Biochemist: Our starting design is a nanobody against a HAAS signaling domain-containing protein from Streptomyces.

Nanobody: QVQLQESGGGLVQTGGSLRLSCKASGRTSSIKIMAWSRQAPGKQREFVASILVPIGYPYYSGSVKGRFTVSRDNAKETVYLQMNDLKPEDSAVYYCAALRGGTVDVRESEVDYWGRGTQVTVSS

Target: MGIESDQLVFDYLSRVGDLAQRRQLSSKARMGLVASLRDEIARQRKDGGADSPAAVRRILARLGPPDAVVSAVEDGGPALPGQRAVEEPGPWEAESRGGV

In silico complex, binder last:
């Protein structure tokens, strides 16, 4: 019950952390981003009252795909050619009904 | 579209504190970044702070870092700017801004929506 949901969160945060590192975000920016995400996920899990894998997937969908989140906070390393993440077609799969 | 309404400006003494609010209304689901900029008389508008709305990640200009805190309440669709240890050079019109994309290091040309502004005056 809680184990699968916790693994989904861990996997998401790990992907964000790995992407942030590969894109050369400063250690402060990477750690701040991961901390902000962890805190917001925890808050939404508590507010929702249900800790199912489906509920967690909906939370992660609202936060956005790891690539878009990291692109939004890129500020300290070499700039990568960025596109406007919110104007790209095709919602991240998390916009669908409850999951994948 | 999106409308932004700032409030909370006013007159405050040096060393004092003030909290600005910016309420977003309309089609707000597309907003990813909210920001504060300011413009003093005779100067260009400058970036103050921003927040990545879905997760609450804040970003600050060097001139206000450590003194100002940006935060948001997504249920109220409102962003706040808590300004502490205010100085006369902080006197300006403060504008709320919203962006549908881009990064937290906001450039003026990337802003999709602007508020009307609220005056902050810091007396010596």
């Amino acid at each position: 019950m809680g184990i699968e949901s916790d693994q989904l969160v861990f996997d998401y945060l790990s992907r964000v952390g790995d992407l942030a590192q590969r894109r050369q975000l400063s250690s402060k920016a990477r750690m701040g981003l991961v901390a902000s995400l962890r805190d917001e996920i925890a808050r939404q899990r508590k507010d929702g009252g249900a800790d199912s894998p489906a509920a967690v997937r909906r939370i992660l969908a609202r936060l956005g795909p790891p690539d878009a989140v990291v692109s939004a906070v890129e500020d300290g390393g070499p700039a990568l050619p960025g596109q406007r993440a919110v104007e790209e077609p095709g919602p991240w799969e998390a916009e669908s009904r409850g999951g994948v | 579209q999106v409308q932004l309404q700032e409030s909370g400006g006013g007159l405050v003494q040096t060393g004092g504190s003030l909290r600005l609010s910016c309420k977003a209304s309309g089609r707000t689901s597309s907003i990813k970044i909210m920001a504060w900029s300011r413009q003093a008389p005779g100067k260009q508008r400058e970036f103050v702070a921003s927040i990545l709305v879905p997760i609450g990640y804040p970003y600050y200009s060097g001139s206000v870092k450590g003194r100002f805190t940006v935060s948001r309440d997504n249920a109220k669709e409102t962003v706040y700017l808590q300004m502490n240890d205010l100085k006369p050079e902080d006197s300006a019109v403060y504008y709320c801004a919203a962006l549908r994309g881009g990064t937290v290091d906001v450039r003026e040309s990337e802003v999709d929506y602007w508020g009307r502004g609220t005056q902050v005056t810091v007396s010596s």

How does it sit?

Structural biologist: All structures and binding outcomes here are computed, not measured. Numbering is sequential along each chain. In the binder's CDR2, Leu52 rests on target Ala72, Ile55 on target Leu37 and Leu63, and Tyr57 against target Gly32, Leu33, Ser36 and Val73. In CDR3, Thr103 touches target Ala72, and Val104 hydrogen-bonds to it, backbone to backbone. Framework Arg72 forms a salt bridge with target Glu40 but lies near target Arg43, while framework Lys65 is near another like charge, target Lys28.

Biochemist: Does I31N improve binding, or is it a liability?

Structural biologist: It's a large predicted liability. CDR1's Ile31 has no steady target contact, yet with asparagine the binder cannot be placed confidently. The contacts don't explain this; perhaps isoleucine supports the loop's shape.

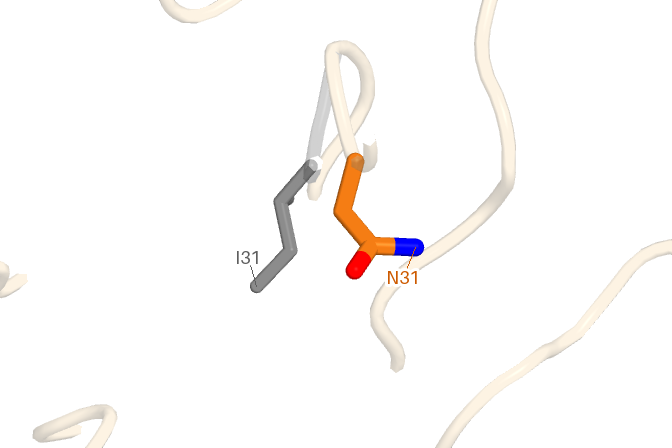
I31N on the earlier pose, with the old side chain gray, the new one orange, and no target residues (blue elsewhere) close enough to draw. Dashes in these pictures mark polar contacts in a single prediction; only those that persist from model to model count as bonds in the text.

Biochemist: Give me a call on I55D: keep, cut, or indifferent?

Structural biologist: Cut; predicted binding worsens sharply, and no reliable pose emerges. Ile55 lies against target Leu37 and Leu63, greasy neighbors that probably cannot compensate a charged aspartate for leaving water.

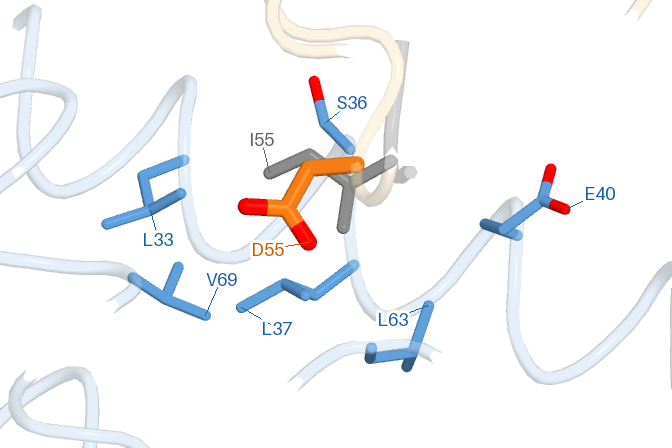
I55D on the earlier pose, with target Leu37, Glu40 and Leu63.

Biochemist: Does binding rise after T103G?

Structural biologist: No, it's predicted to fall steeply. Glycine removes the side chain touching target Ala72, and the docking becomes uncertain. It may also loosen CDR3 beside Val104's backbone hydrogen bond.

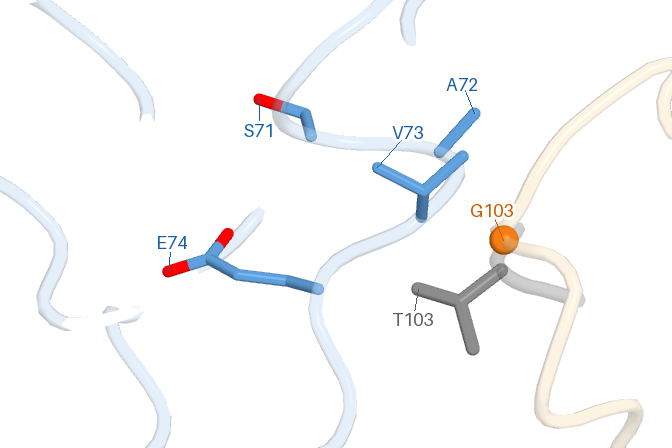
T103G on the earlier pose, with target Ala72 and Val73.

Biochemist: Following G56A, how does the binder compare with the current lead?

Structural biologist: It's predicted to bind worse, with no dependable pose. CDR2's Gly56 only grazes target Ser36, so I suspect the loop needs glycine's small size or backbone freedom.

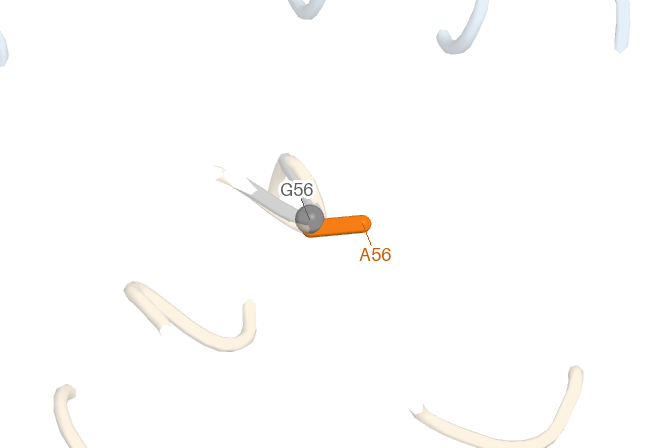
G56A on the earlier pose, with no target residue close enough to draw.

Biochemist: Briefly: L52V and binding?

Structural biologist: Impairs it severely in the prediction, leaving the placement unresolved. Valine is still hydrophobic, but it is shorter and may not reach target Ala72 as Leu52 does.

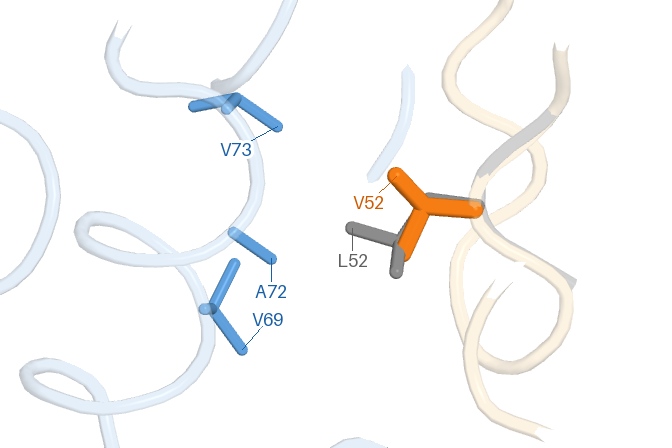
L52V on the earlier pose, with target Val69, Ala72 and Val73.

Biochemist: Does the D105Y variant still hold onto the target as well as before?

Structural biologist: Yes, and it's predicted to hold better, so it becomes the current lead. CDR3's Asp105 only brushes target Asp75. In a different pose, tyrosine lies along target Val73, Glu74 and Asp75 and hydrogen-bonds to Val73's backbone. A broad, neutral ring plausibly suits this acidic stretch better than another negative charge.

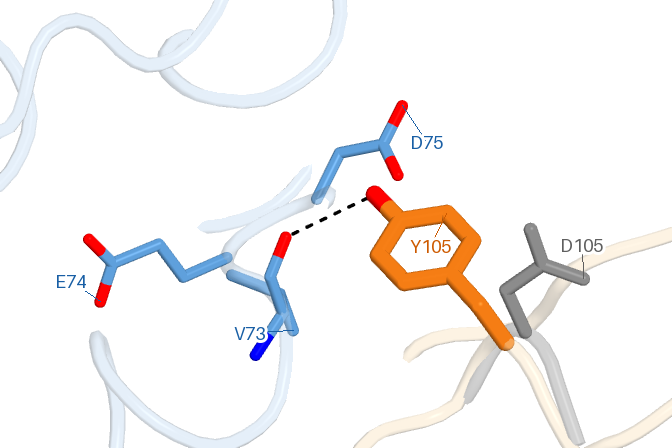
D105Y with the old binder laid onto the new pose, beside target Val73, Glu74 and Asp75.

Biochemist: Is L52E an improvement or a liability?

Structural biologist: A major predicted liability, with no convincing pose. It puts a charge where Leu52 meets target Ala72. Taken with the valine result, this suggests the position needs both reach and nonpolar character.

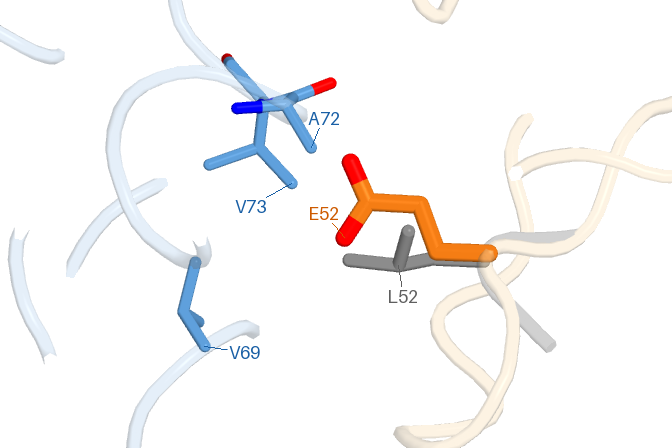
L52E on the earlier pose, with target Val69, Ala72 and Val73.

Biochemist: Your call on P54R: keep, cut, or indifferent?

Structural biologist: Keep; predicted binding improves. CDR2's Pro54 skims target Glu40, Arg62 and Leu63, whereas arginine hydrogen-bonds to target Arg62's backbone and lies against Leu63 and Pro91. The pose shifts: binder Ala24, Thr28 and Ile31 now meet target Trp92, while binder Ile55 leaves Leu63. The gain may reflect both arginine's reach and this new seating.

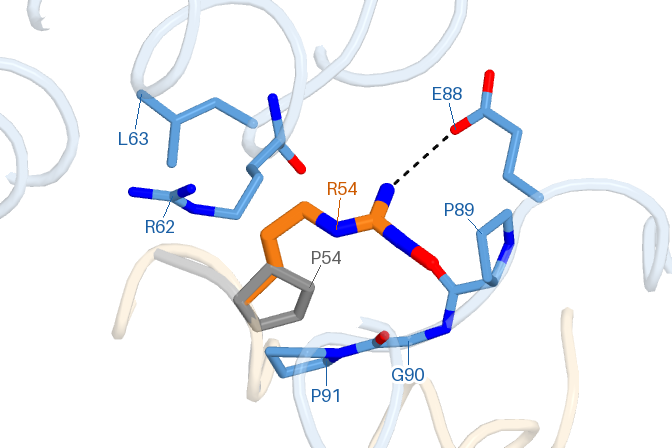
P54R with the old binder laid onto the new pose, beside target Arg62, Leu63 and Pro91.

Biochemist: Tell me whether binding rises after K32W.

Structural biologist: Yes, it's predicted to rise, and the swap joins D105Y and P54R in the current lead. CDR1's Lys32 leans on target Glu88; tryptophan instead contacts target Ala72 and Pro89. Its wide ring probably helps by spanning nonpolar surfaces on a helix and a loop.

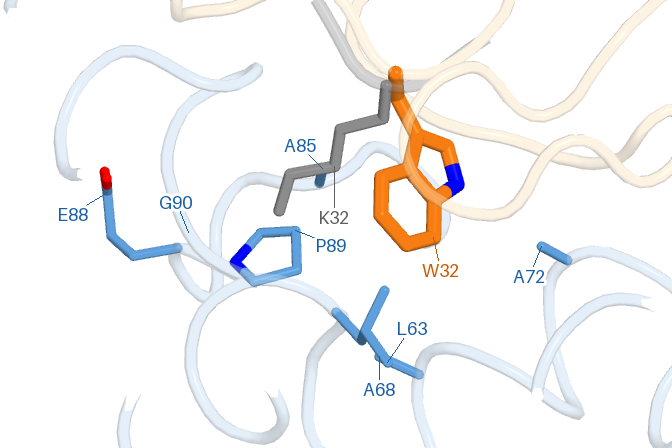
K32W with target Ala72, Glu88 and Pro89.

Biochemist: Following R54Y, how does the binder compare with that lead?

Structural biologist: It's expected to bind far worse. In the current lead, Arg54 now hydrogen-bonds to target Gly90's backbone and runs along Gly90, Pro91 and Trp92. Tyrosine merely grazes target Arg62 and Leu63. As the pose shifts, binder Ile55 regains target Leu63 but loses Ser36 and Val69, and binder Glu77 loses target Trp92. A rigid ring apparently cannot reproduce arginine's hold on that loop.

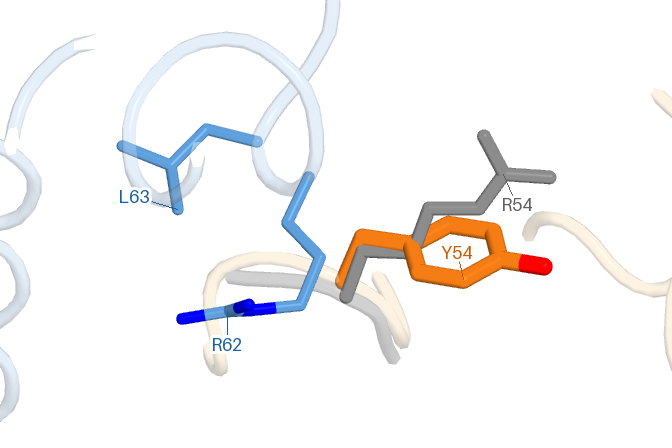
R54Y with the old binder laid onto the new pose, beside target Arg62 and Leu63.

Biochemist: Briefly: V104L and binding?

Structural biologist: Impairs it, by prediction. Both residues keep the backbone bond to target Ala72 and touch Val73. But the pose moves, so binder Trp32 gains target Val69 while binder Tyr105 loses its packing against target Val73. The longer leucine may disturb its neighbor's fit.

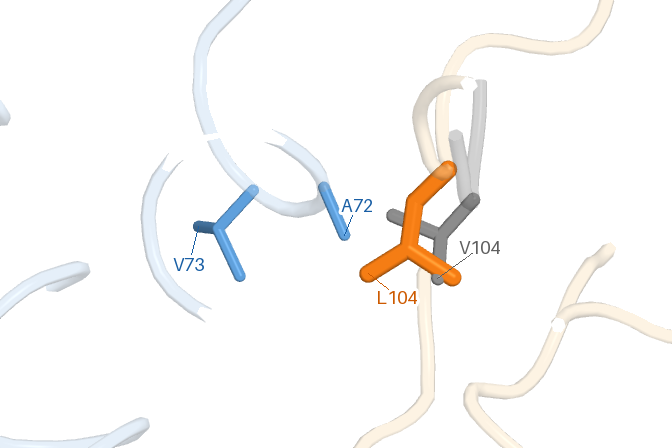
V104L with target Ala72 and Val73.

Biochemist: Does the I55Y variant hold on as well as before?

Structural biologist: No, it's predicted to hold far less well, and its position is uncertain. Ile55 nestles against target Ser36, Leu37 and Val69, where tyrosine is probably too bulky. Together with the aspartate round, that points to a compact hydrophobic side chain.

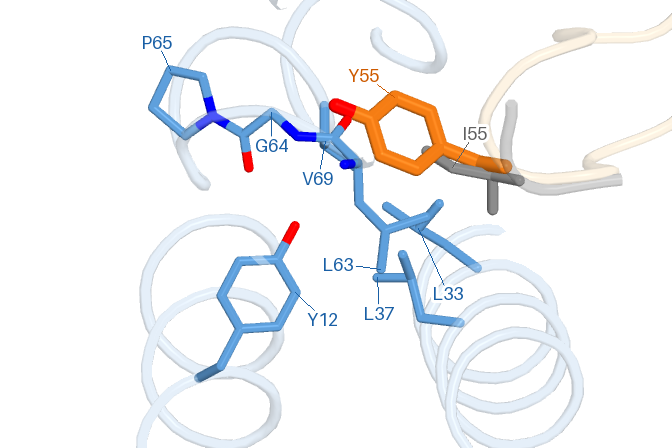
I55Y on the earlier pose, with target Leu37, Leu63 and Val69.

Biochemist: Does G102R improve binding, or is it a liability?

Structural biologist: It's a large predicted liability. CDR3's Gly102 lightly touches target Ala72 and Arg84, and arginine yields no trustworthy pose. Crowding or loop strain could be responsible.

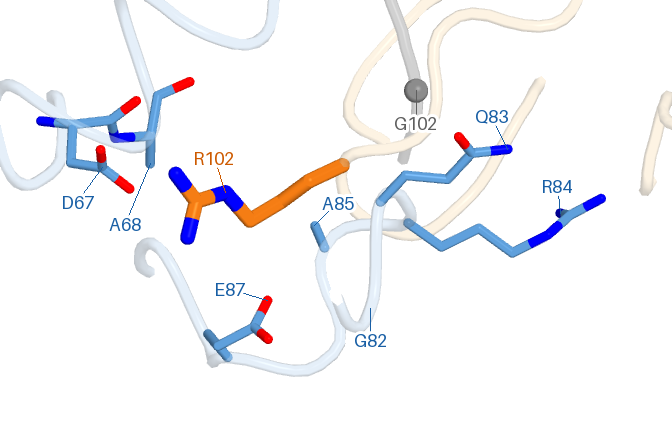
G102R on the earlier pose, with target Ala68, Arg84 and Ala85.

Biochemist: And R100K: keep, cut, or indifferent?

Structural biologist: Indifferent; predicted binding is about flat, so Arg100 stays. This CDR3 residue skims target Arg84 and Ala85, and lysine, in a shifted pose, skims Gly82 and Gln83. Neither seems to contribute much.

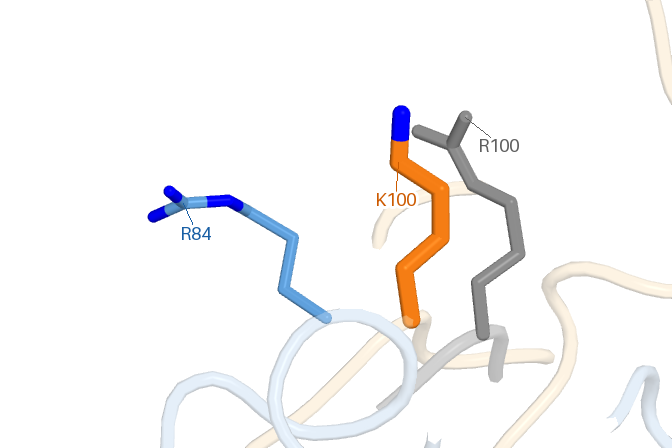
R100K with target Arg84.

Biochemist: Does binding rise after G102Q?

Structural biologist: No, computed binding falls a long way, with no settled pose. Neutral glutamine fares like arginine here, so charge alone is an unlikely cause. Near target Ala72 and Arg84, the loop probably needs glycine's smallness or flexibility.

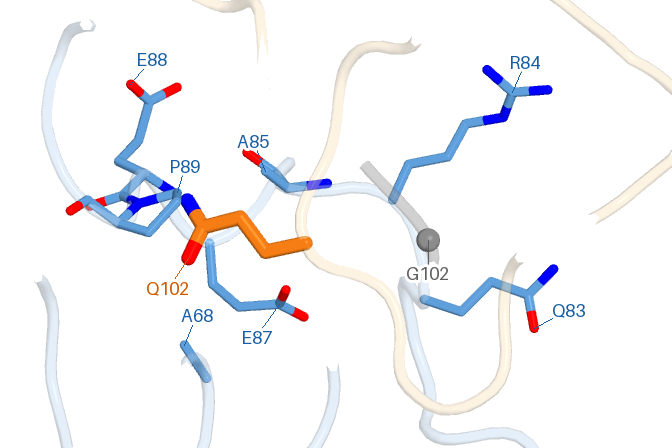
G102Q on the earlier pose, with target Ala68, Arg84 and Pro89.

Biochemist: Following G101K, how does the binder compare with the current lead?

Structural biologist: It's predicted to bind comparably, and the swap isn't carried forward. CDR3's Gly101 only brushes target Arg84; with lysine, the pose shifts and the side chain finds no steady partner. It may simply face solvent.

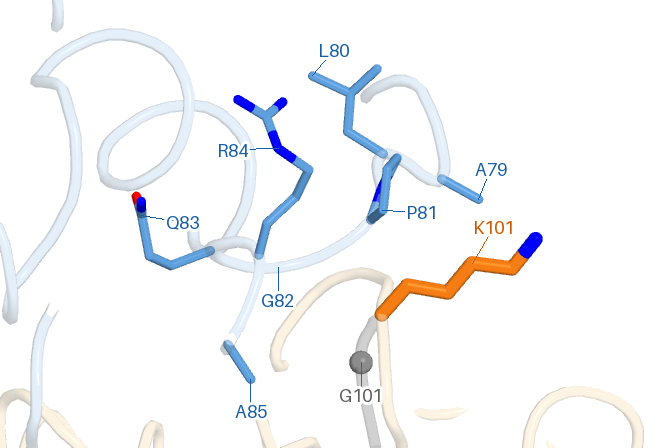
G101K with target Gly82, Gln83 and Arg84.

Biochemist: Which design is best overall?

Structural biologist: K32W/P54R/D105Y, which is predicted to bind far better than the start and has a confidently modelled interface.

Its sequence: QVQLQESGGGLVQTGGSLRLSCKASGRTSSIWIMAWSRQAPGKQREFVASILVRIGYPYYSGSVKGRFTVSRDNAKETVYLQMNDLKPEDSAVYYCAALRGGTVYVRESEVDYWGRGTQVTVSS

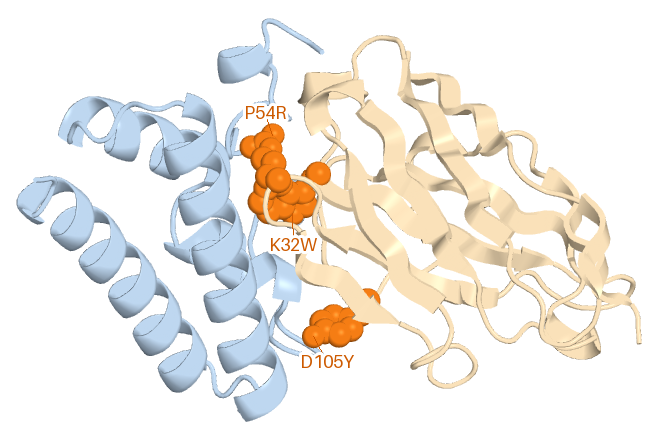
The final complex, with the target pale blue, the binder pale orange and the K32W/P54R/D105Y side chains as orange spheres.

Biochemist: So what does this target want from a binder?

Structural biologist: The predictions favor a close, largely nonpolar fit on its helices. Binder Trp32, Leu52 and Thr103 gather around target Ala72, with binder Val104 bonding to its backbone. Compact Ile55 and aromatic Tyr57 cover the target surface around Leu33, Leu37, Val69 and Val73, and framework Arg72 pairs with target Glu40.

They also favor reaching the target's loops: a neutral aromatic at binder position 105 for target Glu74 and Asp75, a broad ring at 32 for target Pro89, and arginine's long, hydrogen-bonding side chain at 54 for target Gly90 through Trp92. That tryptophan is also held by binder Thr28, Ser29, Ile31, Val53, Asn74 and Glu77.

On the binder, the predictions argue against acidic residues at 52 or 55, tyrosine at 54 or 55, asparagine at 31, trimming Leu52 or Thr103, and enlarging Gly56, Gly102 or Val104. Lysine at 100 or 101 is tolerated but brings no predicted gain.